# Mutations in an antibody Fv designed against isonitrile hydratase

Target, bacterial isonitrile hydratase: MAKQKKAAVLIYPDFSNYEMSIAAAIFKNFEKEIVVFSAEKIPVDSEEGFHFIPDKTFEEFDIKEYDCLILPGMWCFPNVIEDERYIDFLRQFKGNKDITIGSISSSPILLAKAGVLEGRKYCVGLFEEDIDEYSFLNRNDIIKAPLVTDGNIITAFGSAYREFAIAVAQKLGFDCKEDWFSGIKKPIRPEDYTFYRIAEK

Starting Fv, numbered sequentially along each chain: VH: QVQLQQWGAGLLKPSETLSLTCAVYGGSLSGSLWSWIRQPPGKGLEWIGEIYKKDRTLYNPSLKSRVTMSVDTSKNQFSLKVSSVTAADTAVYFCARTRSSSYEMDVWGKGTTVTVSS VL: QSVLTQPPSASGTPGQRVSISCSGSSSSLRGRMVWWYQQLPGTAPKLLIFFNKYRPSGVPDRFSGSKSGTSASLAISGLRSEDEADYYCAAMSRFDFLWVFGTGTKVTVL

Folding the sequences together gives this model.
């Protein structure tokens, strides 16, 4: 069997690490290799205050090695969207229907600027005021839903980061269950929190 | 290039209503946020609030009960009213365009001096 | 009422580094991001720093910003005569979008 292709995860200044954390946990559970990319191989701080060092720069990216691209969101997206190194990198995915692209929260704006969302339906975690500001965000293509799948492209609101991770993993063919990483269910029942290693006979 | 021209009555008595208007040139009201900021004599800036389109407003909580902002799309203008003024409302009042993405107030009016007599 | 406190003045000679503090209570600054504006005499304020530490295009790299807890700072390195202006910090939270401005600092170049 051919070796499993890798997942590329983009990071940029003040990216939302928590929005991709469940996808990363699922990928590691299925031994999917994750490679972290940025414009430069220097430390990048997440919005939560964690310090990340990218594994590779965009110049080291070979699309043939990857079957997945993940874009976390960022509140400070104007700082990122005006850096053409990120946009230029993303332009190579325009018209690509083979690589799974997951883009959460504000990050679909990067794909839209790069032309990757042309002809696609998507959601984007931006305020209506933000959408008015950017002419390349076509309102006719924006779906008001927490998660949108259009072929190989999955977009989601940041609040749907669990469902986003599952949708991306399932698109890649991983057998992850819909209830993985589920939050607190009410009413709280002690039997739902009683676990045994040894199955009942 | 967007430019702002503002006007309104500069001298008020206590309890009157302050009314200021800002006209937008070189751009449309739609698609941006529009703000009012004031500067009392010898003090720093105080944000009053902002309006998006006709029906989305956000006001400084300390002023909210007395402040109303509105838009006139036919004249490409937006306005501020502050009711029940006192000497504490004496300030230079500025209108501004606010960018949604950066939150920058990037275009400012020249200011209107408002004095509330004692 | 929420307000951010800045020193009323700061001064330096050409080439020196000048720092301007911006401080407040937890409700005024903690959990908020900081913008810095420069206001030259007789002009509208101009943005120098947004989101605590980033410079918009066209702002020289001798201007830098930082934030820690209830305190923020603007630094001007390599001070020049054209830097003589009033400087304001402003803070806003993504949870309520309410602006709080600083009291202002007049920078004088000696």
């Amino acid at each position: 069997m051919a070796k499993q292709k890798k997942a590329a995860v983009l990071i940029y200044p003040d990216f939302s690490n928590y929005e991709m954390s469940i996808a990363a946990a699922i990928f590691k559970n299925f031994e999917k290799e994750i490679v972290v990319f940025s414009a430069e191989k220097i430390p990048v701080d997440s919005e939560e205050g964690f310090h990340f060092i990218p594994d590779k720069t965009f110049e080291e990216f070979d699309i043939k090695e990857y079957d997945c691209l993940i874009l976390p969101g960022m509140w400070c997206f104007p700082n990122v969207i005006e850096d053409e190194r990120y946009i230029d990198f993303l332009r190579q995915f325009k018209g690509n229907k083979d690589i799974t692209i997951g883009s959460i929260s504000s990050s679909p704006i990067l794909l839209a600027k790069a032309g990757v969302l042309e002809g696609r339906k998507y959601c984007v975690g931006l305020f209506e005021e933000d959408i008015d500001e950017y002419s390349f965000l076509n309102r006719n293509d924006i779906i008001k839903a927490p998660l949108v799948t259009d072929g190989n492209i999955i977009t989601a609101f940041g609040s749907a980061y669990r469902e986003f991770a599952i949708a991306v993993a399932q698109k890649l063919g991983f057998d992850c269950k819909e209830d993985w990483f589920s939050g607190i269910k009410k009413p709280i029942r002690p039997e739902d929190y009683t676990f045994y290693r040894i199955a009942e006979k | 290039q967007v430019q702002l021209q503002q006007w309104g009555a500069g001298l008020l008595k206590p309890s009157e209503t302050l009314s200021l208007t800002c006209a937008v040139y070189g751009g449309s009201l739609s698609g941006s946020l529009w703000s009012w900021i004031r500067q009392p004599p010898g003090k720093g800036l105080e944000w009053i609030g902002e309006i998006y389109k006709k029906d989305r407003t956000l006001y400084n909580p300390s002023l909210k009960s007395r402040v109303t902002m509105s838009v006139d799309t036919s004249k490409n203008q937006f306005s501020l009213k502050v009711s029940s003024v006192t000497a504490a409302d004496t300030a230079v009042y500025f209108c501004a365009r606010t960018r949604s993405s950066s939150y920058e107030m990037d275009v400012w009016g020249k200011g209107t001096t408002v004095t509330v007599s004692s | 009422q929420s307000v951010l406190t800045q020193p009323p003045s700061a001064s330096g000679t050409p080439g020196q580094r000048v720092s301007i503090s911006c401080s407040g209570s937890s409700s005024s600054l903690r959990g908020r991001m900081v913008w810095w504006y420069q206001q030259l005499p007789g002009t509208a304020p101009k943005l120098l720093i947004f989101f605590n530490k980033y410079r918009p295009s066209g702002v020289p790299d001798r201007f830098s910003g930082s934030k820690s807890g209830t305190s923020a700072s603007l630094a001007i390195s390599g001070l020049r005569s054209e830097d003589e202006a009033d400087y304001y910090c402003a803070a806003m939270s993504r949870f309520d979008f309410l602006w709080v401005f600083g009291t202002g600092t007049k920078v004088t170049v000696l």

None of these antibodies was made or assayed; all structures and effects on binding are predictions.

## Heavy-chain CDR-H1 and CDR-H3

The first candidate, heavy-chain G31Y in CDR-H1, ranked about level with the starting design, which remained the reference. Glycine had only grazed target Asp132, whereas tyrosine packed against it, without evident benefit.

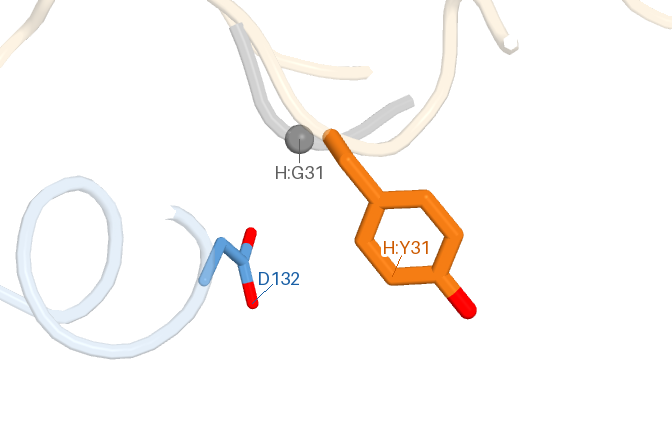
Heavy-chain G31Y beside target Asp132, with the old side chain in gray, the new one in orange and the target in blue. The close-ups each come from a single predicted structure, whose polar contacts are dashed; a bond that most other predictions lack is treated as absent in the text.

Heavy-chain R99G, in CDR-H3, gave a far lower predicted affinity. Arginine had rested against target Glu133 and formed a salt bridge with it, while glycine made no lasting contact. Heavy-chain Ser100 gained a hydrogen bond to Glu133 but lost part of its hold on target Asp130, and heavy-chain Tyr52 stopped packing against target Asp132. The arginine probably both complemented this acidic surface and steadied neighbouring contacts.

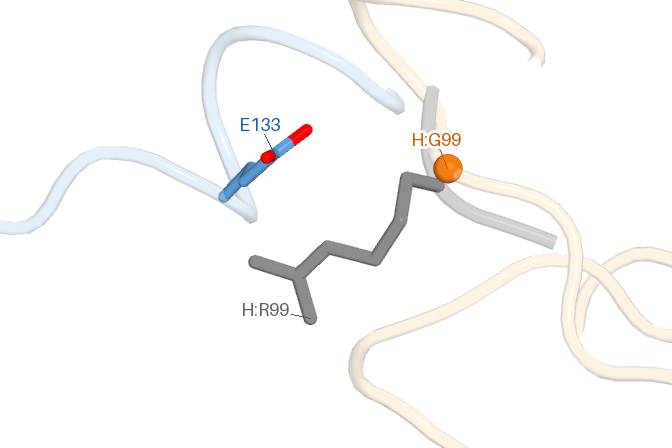
Heavy-chain R99G with target Glu133.

With heavy-chain G31K, the ranking was essentially unchanged. Lysine only brushed target Asp132 and Glu133, forming no salt bridge, while light-chain Tyr54 gained contact with target Cys76. Simply placing a positive charge near the acidic residues appeared insufficient.

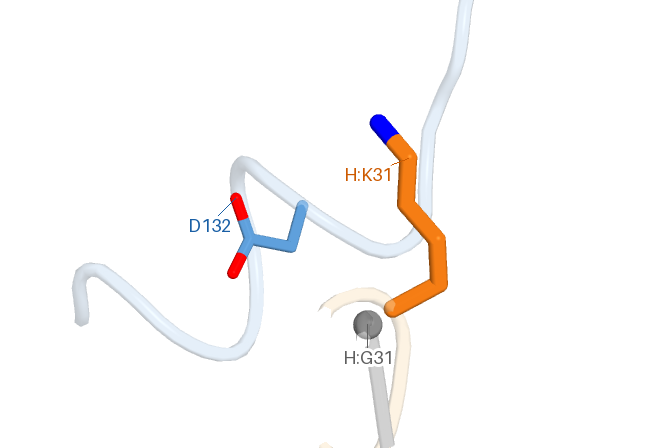
Heavy-chain G31K with target Asp132.

The modelled interface deteriorated with heavy-chain S100T, in CDR-H3. Serine had packed against target Glu129 and Asp130, hydrogen-bonding to both the side chain and backbone of Asp130. Threonine added hydrogen bonds to target Glu133 and the Glu129 backbone, but gave up the packing and backbone bond at Asp130. Heavy-chain Leu33 also lost contact with Glu129, suggesting that the extra methyl group shifted the fit.

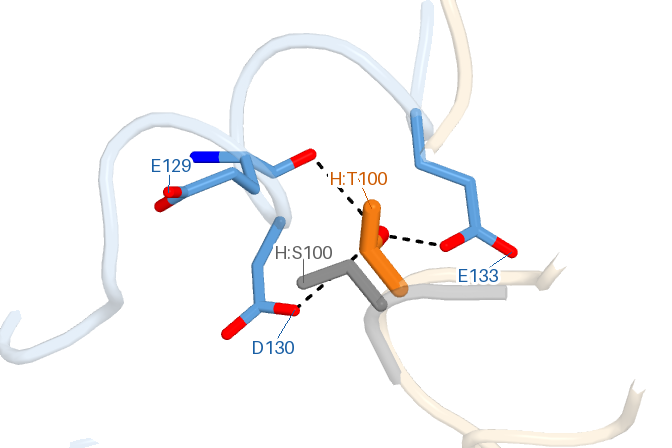
Heavy-chain S100T among target Glu129, Asp130 and Glu133.

## Light-chain CDR-L2, CDR-L3 and framework

Light-chain Y54F, in CDR-L2, ranked higher and became the reference. Removing the hydroxyl cost a hydrogen bond to target Asp14, but the ring still lay against target Pro13, Asp14 and Asn79 and now reached Cys76. Light-chain Lys53 gained a salt bridge with Asp14, while heavy-chain Ser101 lost contact with target Pro78. The added packing and the charged partner for Asp14 may have outweighed these losses.

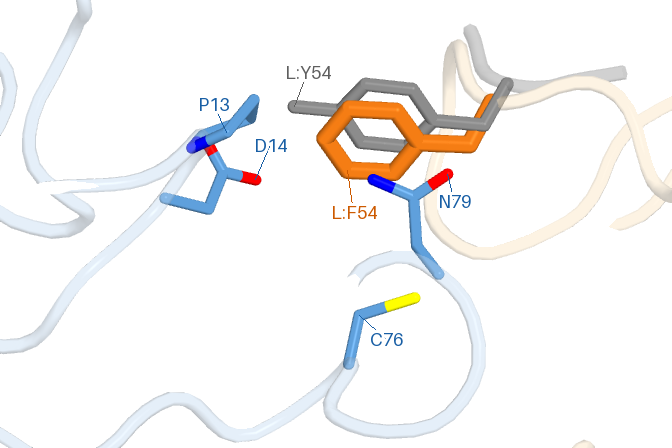
Light-chain Y54F with target Pro13, Asp14, Cys76 and Asn79.

Adding light-chain S93N, in CDR-L3, made little difference to predicted affinity, and the mutation was not kept. Serine and asparagine alike only skirted target Trp75, although light-chain Met92 gained packing against it.

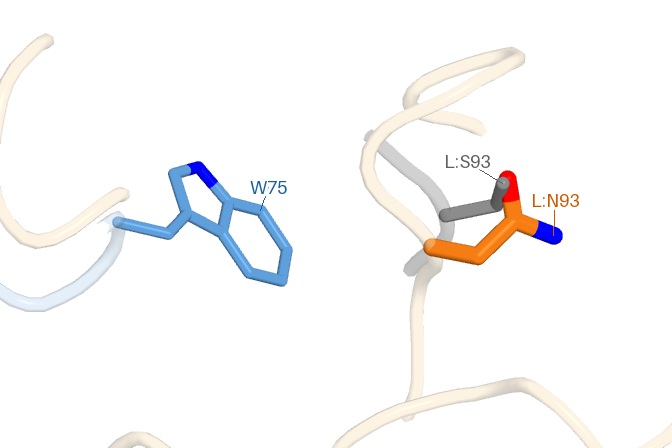
Light-chain S93N near target Trp75.

The candidate carrying light-chain F54L ranked lower than the reference. Leucine retained contact with target Cys76 but not with Pro13, Asp14 or Asn79. The salt bridge from light-chain Lys53 moved from target Asp14 to Asp45, and the backbone of light-chain Arg55 gained a hydrogen bond to target Asn79. A smaller, branched side chain apparently could not cover the surface spanned by the flat ring.

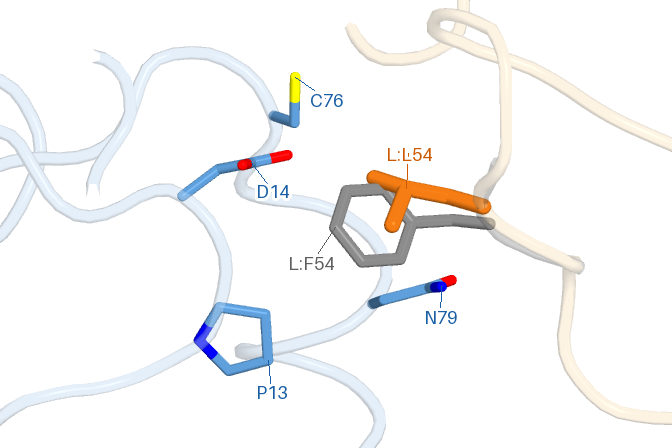
Light-chain F54L with target Pro13, Asp14, Cys76 and Asn79.

The framework mutation light-chain F50Y left the ranking about where it was and was not carried forward. Phenylalanine had packed against target Cys76 and Pro78. Tyrosine kept the former contact and exchanged the latter for a hydrogen bond to the backbone of target Asn79, seemingly an even trade.

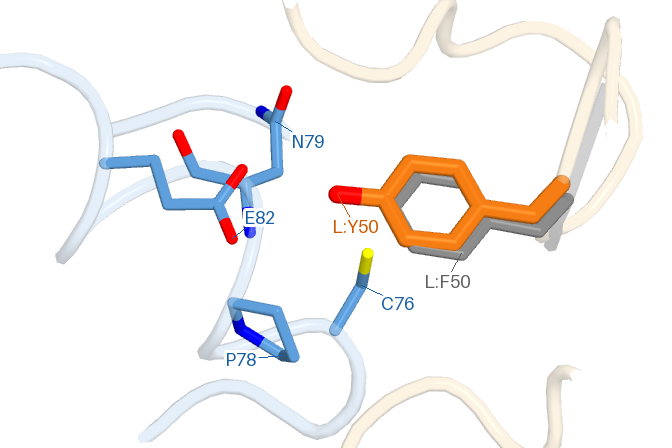
Light-chain F50Y alongside target Cys76, Pro78, Asn79 and Glu82.

## Heavy-chain CDR-H3 and light-chain CDR-L2

The modelled interface improved with heavy-chain S101G, in CDR-H3, which joined light-chain Y54F in the reference. Serine had packed against target Phe77 and Tyr134 and hydrogen-bonded to Glu133 and Tyr134. Glycine replaced these contacts with a backbone hydrogen bond to target Asp130. Meanwhile, light-chain Met33 and Phe51 gained packing against target Cys76 and Pro78, respectively. Removing the side chain may have let the loop relax and the light chain settle closer.

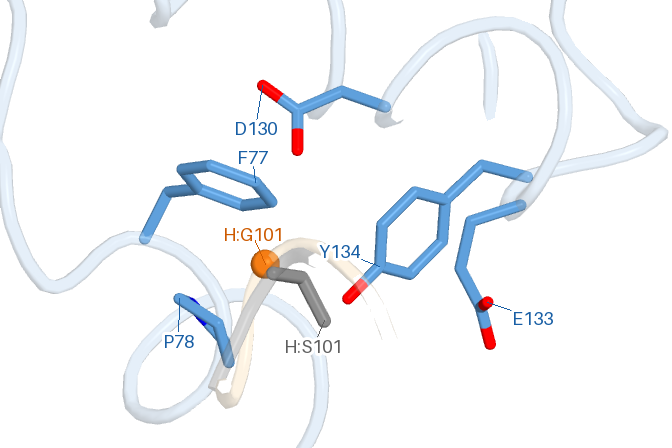
Heavy-chain S101G with target Phe77, Pro78, Asp130, Glu133 and Tyr134.

Predicted affinity was lower for light-chain F51W, in CDR-L2. Phenylalanine had spanned target Trp75, Cys76 and Pro78, but tryptophan met only Cys76. Heavy-chain Tyr103 and light-chain Met33 and Phe97 also lost their packing against Trp75. The larger indole probably disturbed the hydrophobic cluster around that target residue.

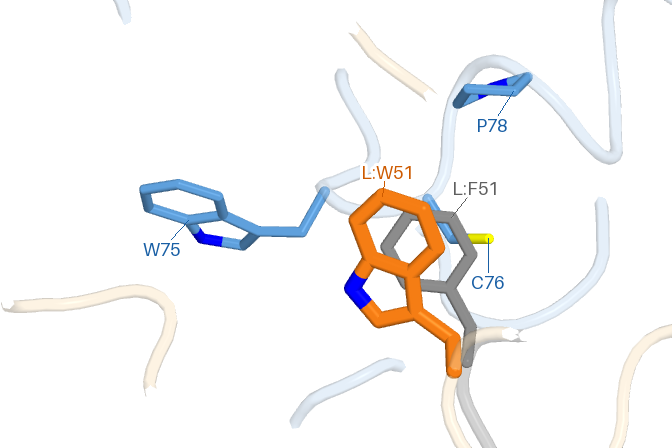
Light-chain F51W with target Trp75, Cys76 and Pro78.

Heavy-chain S100T, now made in the reference containing Gly101, again ranked lower. Threonine packed against target Asp130 and bonded to its side chain, but the hydrogen bond to its backbone was lost, as before. Light-chain Met33, Phe51 and Phe97 also lost contact with target Cys76, Pro78 and Trp75, respectively. The recurring loss of the backbone bond suggested that it depended on an unbranched serine.

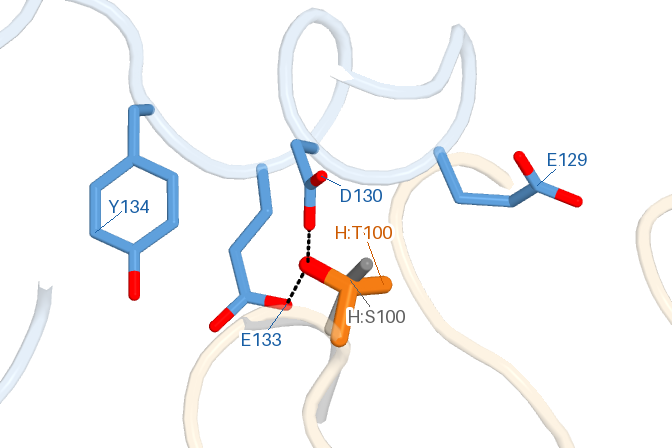
Heavy-chain S100T with target Glu129, Asp130, Glu133 and Tyr134.

Light-chain F51M lowered the predicted affinity. Methionine preserved the contacts with target Trp75 and Cys76 but not with Pro78. Aromatic rings often stack well on proline, and since tryptophan had also lost this contact, the size and shape of the phenyl ring seemed to matter.

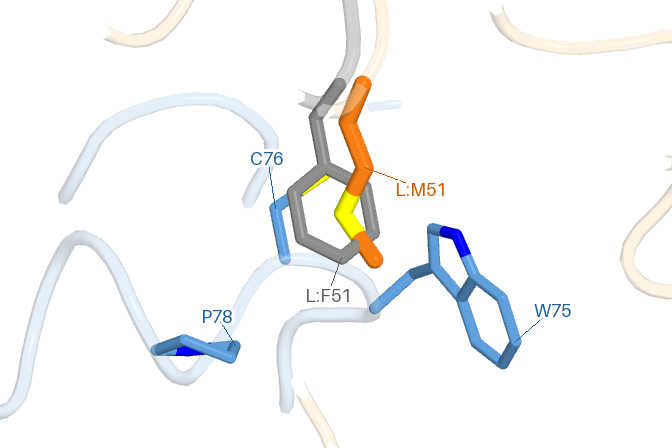
Light-chain F51M beside target Trp75, Cys76 and Pro78.

The heavy-chain S100W candidate ranked far lower. Serine had fitted against target Glu129, Asp130 and Glu133, but with tryptophan the complex could not be modelled reliably. Crowding was a plausible cause, although there were no dependable contacts to confirm it.

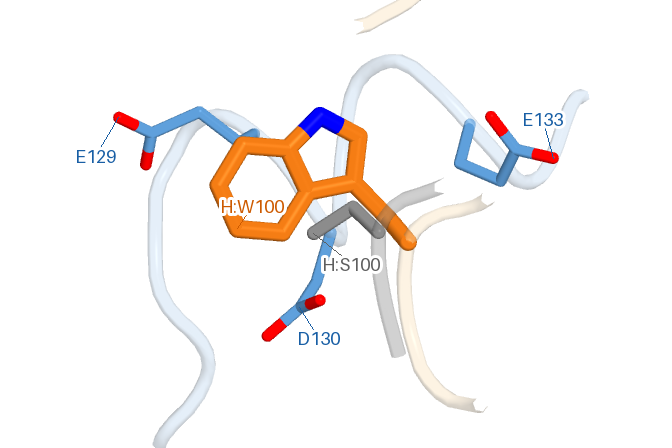
Heavy-chain S100W with target Glu129, Asp130 and Glu133.

With heavy-chain G101P, the modelled interface deteriorated sharply. Proline, which has no backbone amide hydrogen, lost the bond to target Asp130 and instead packed against target Phe77, Pro78 and Tyr134. Heavy-chain Arg99 and Tyr103 lost packing against target Glu133 and Trp75, respectively, as did light-chain Met33 against target Cys76. The rigid ring probably prevented the fit that glycine allowed.

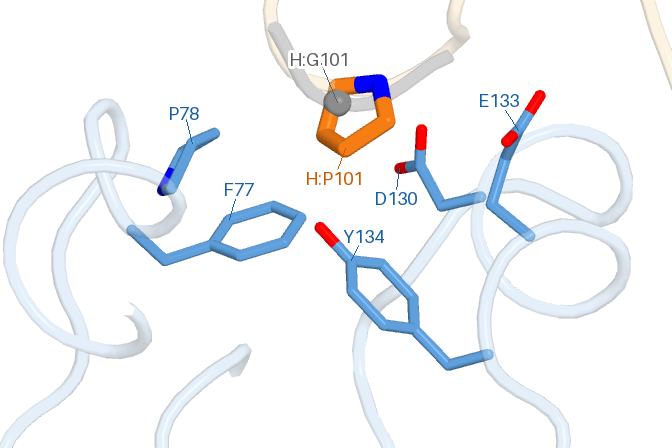
Heavy-chain G101P among target Phe77, Pro78, Asp130, Glu133 and Tyr134.

Light-chain F54R ranked below the reference. Arginine kept contact with target Pro13 and Asn79 and formed a salt bridge with Asp14, but it no longer reached Cys76, and light-chain Lys53 lost its own bridge to Asp14. Farther away, light-chain Phe97 left target Trp75, while heavy-chain Tyr52 gained contact with target Glu128. The mutation appeared merely to swap salt bridges at the expense of aromatic packing.

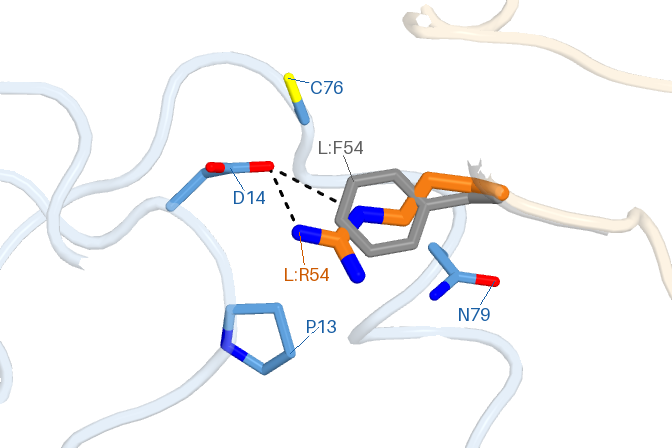
Light-chain F54R with target Pro13, Asp14, Cys76 and Asn79.

Predicted affinity was much lower with heavy-chain G101N. Asparagine packed against target Phe77, Pro78 and Tyr134 and hydrogen-bonded to Tyr134, but the backbone bond to target Asp130 disappeared. Heavy-chain Arg99 lost packing against target Glu133, and the light-chain Met33 and Phe51 contacts gained with glycine were undone. As with serine and proline, a side chain here seemed to gain local contacts at a greater cost elsewhere.

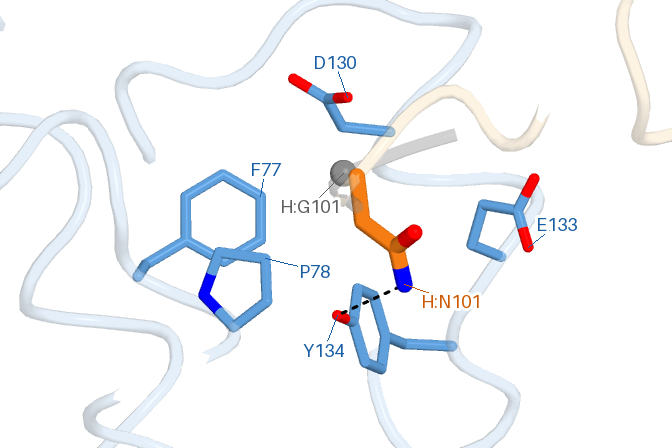
Heavy-chain G101N with target Phe77, Pro78, Asp130, Glu133 and Tyr134.

## The whole interface

The best design combined light-chain Y54F with heavy-chain S101G. It ranked far higher than the starting Fv, and its interface was predicted with confidence.

Final Fv: VH: QVQLQQWGAGLLKPSETLSLTCAVYGGSLSGSLWSWIRQPPGKGLEWIGEIYKKDRTLYNPSLKSRVTMSVDTSKNQFSLKVSSVTAADTAVYFCARTRSGSYEMDVWGKGTTVTVSS VL: QSVLTQPPSASGTPGQRVSISCSGSSSSLRGRMVWWYQQLPGTAPKLLIFFNKFRPSGVPDRFSGSKSGTSASLAISGLRSEDEADYYCAAMSRFDFLWVFGTGTKVTVL

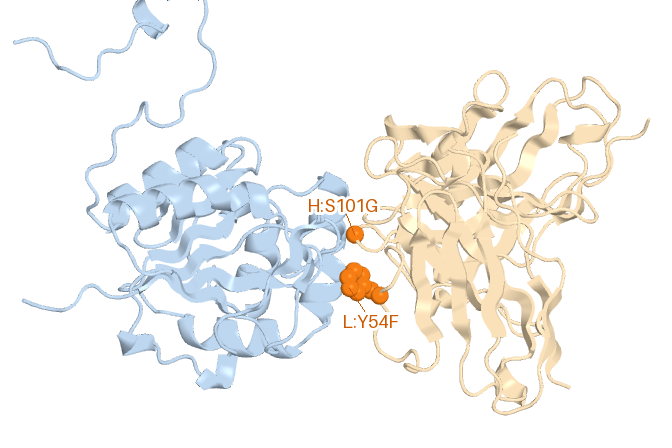
The final complex, with the target in pale blue, the Fv in pale orange and the mutations light-chain Y54F and heavy-chain S101G as orange spheres.

Against the acidic target stretch from Glu129 to Glu133, the predictions favored a charged anchor followed by very small residues: heavy-chain Arg99 for its salt bridge, Ser100 for its hydrogen bonds and Gly101 for its backbone contact. Heavy-chain Leu33 and Tyr52 also lined this stretch but were not varied.

On the light chain, they favored phenylalanine at position 51, against target Trp75, Cys76 and Pro78, and at position 54, against target Pro13, Asp14, Cys76 and Asn79. Heavy-chain Tyr103 and light-chain Met33, Arg94 and Phe97, also unvaried, completed the packing around target Trp75.

The mutations tried at heavy-chain position 31 and light-chain positions 50 and 93 had little effect. The predictions argued against removing heavy-chain Arg99, enlarging heavy-chain residues 100 or 101, or replacing the phenyl rings at light-chain positions 51 and 54 with the bulkier, aliphatic or charged side chains examined.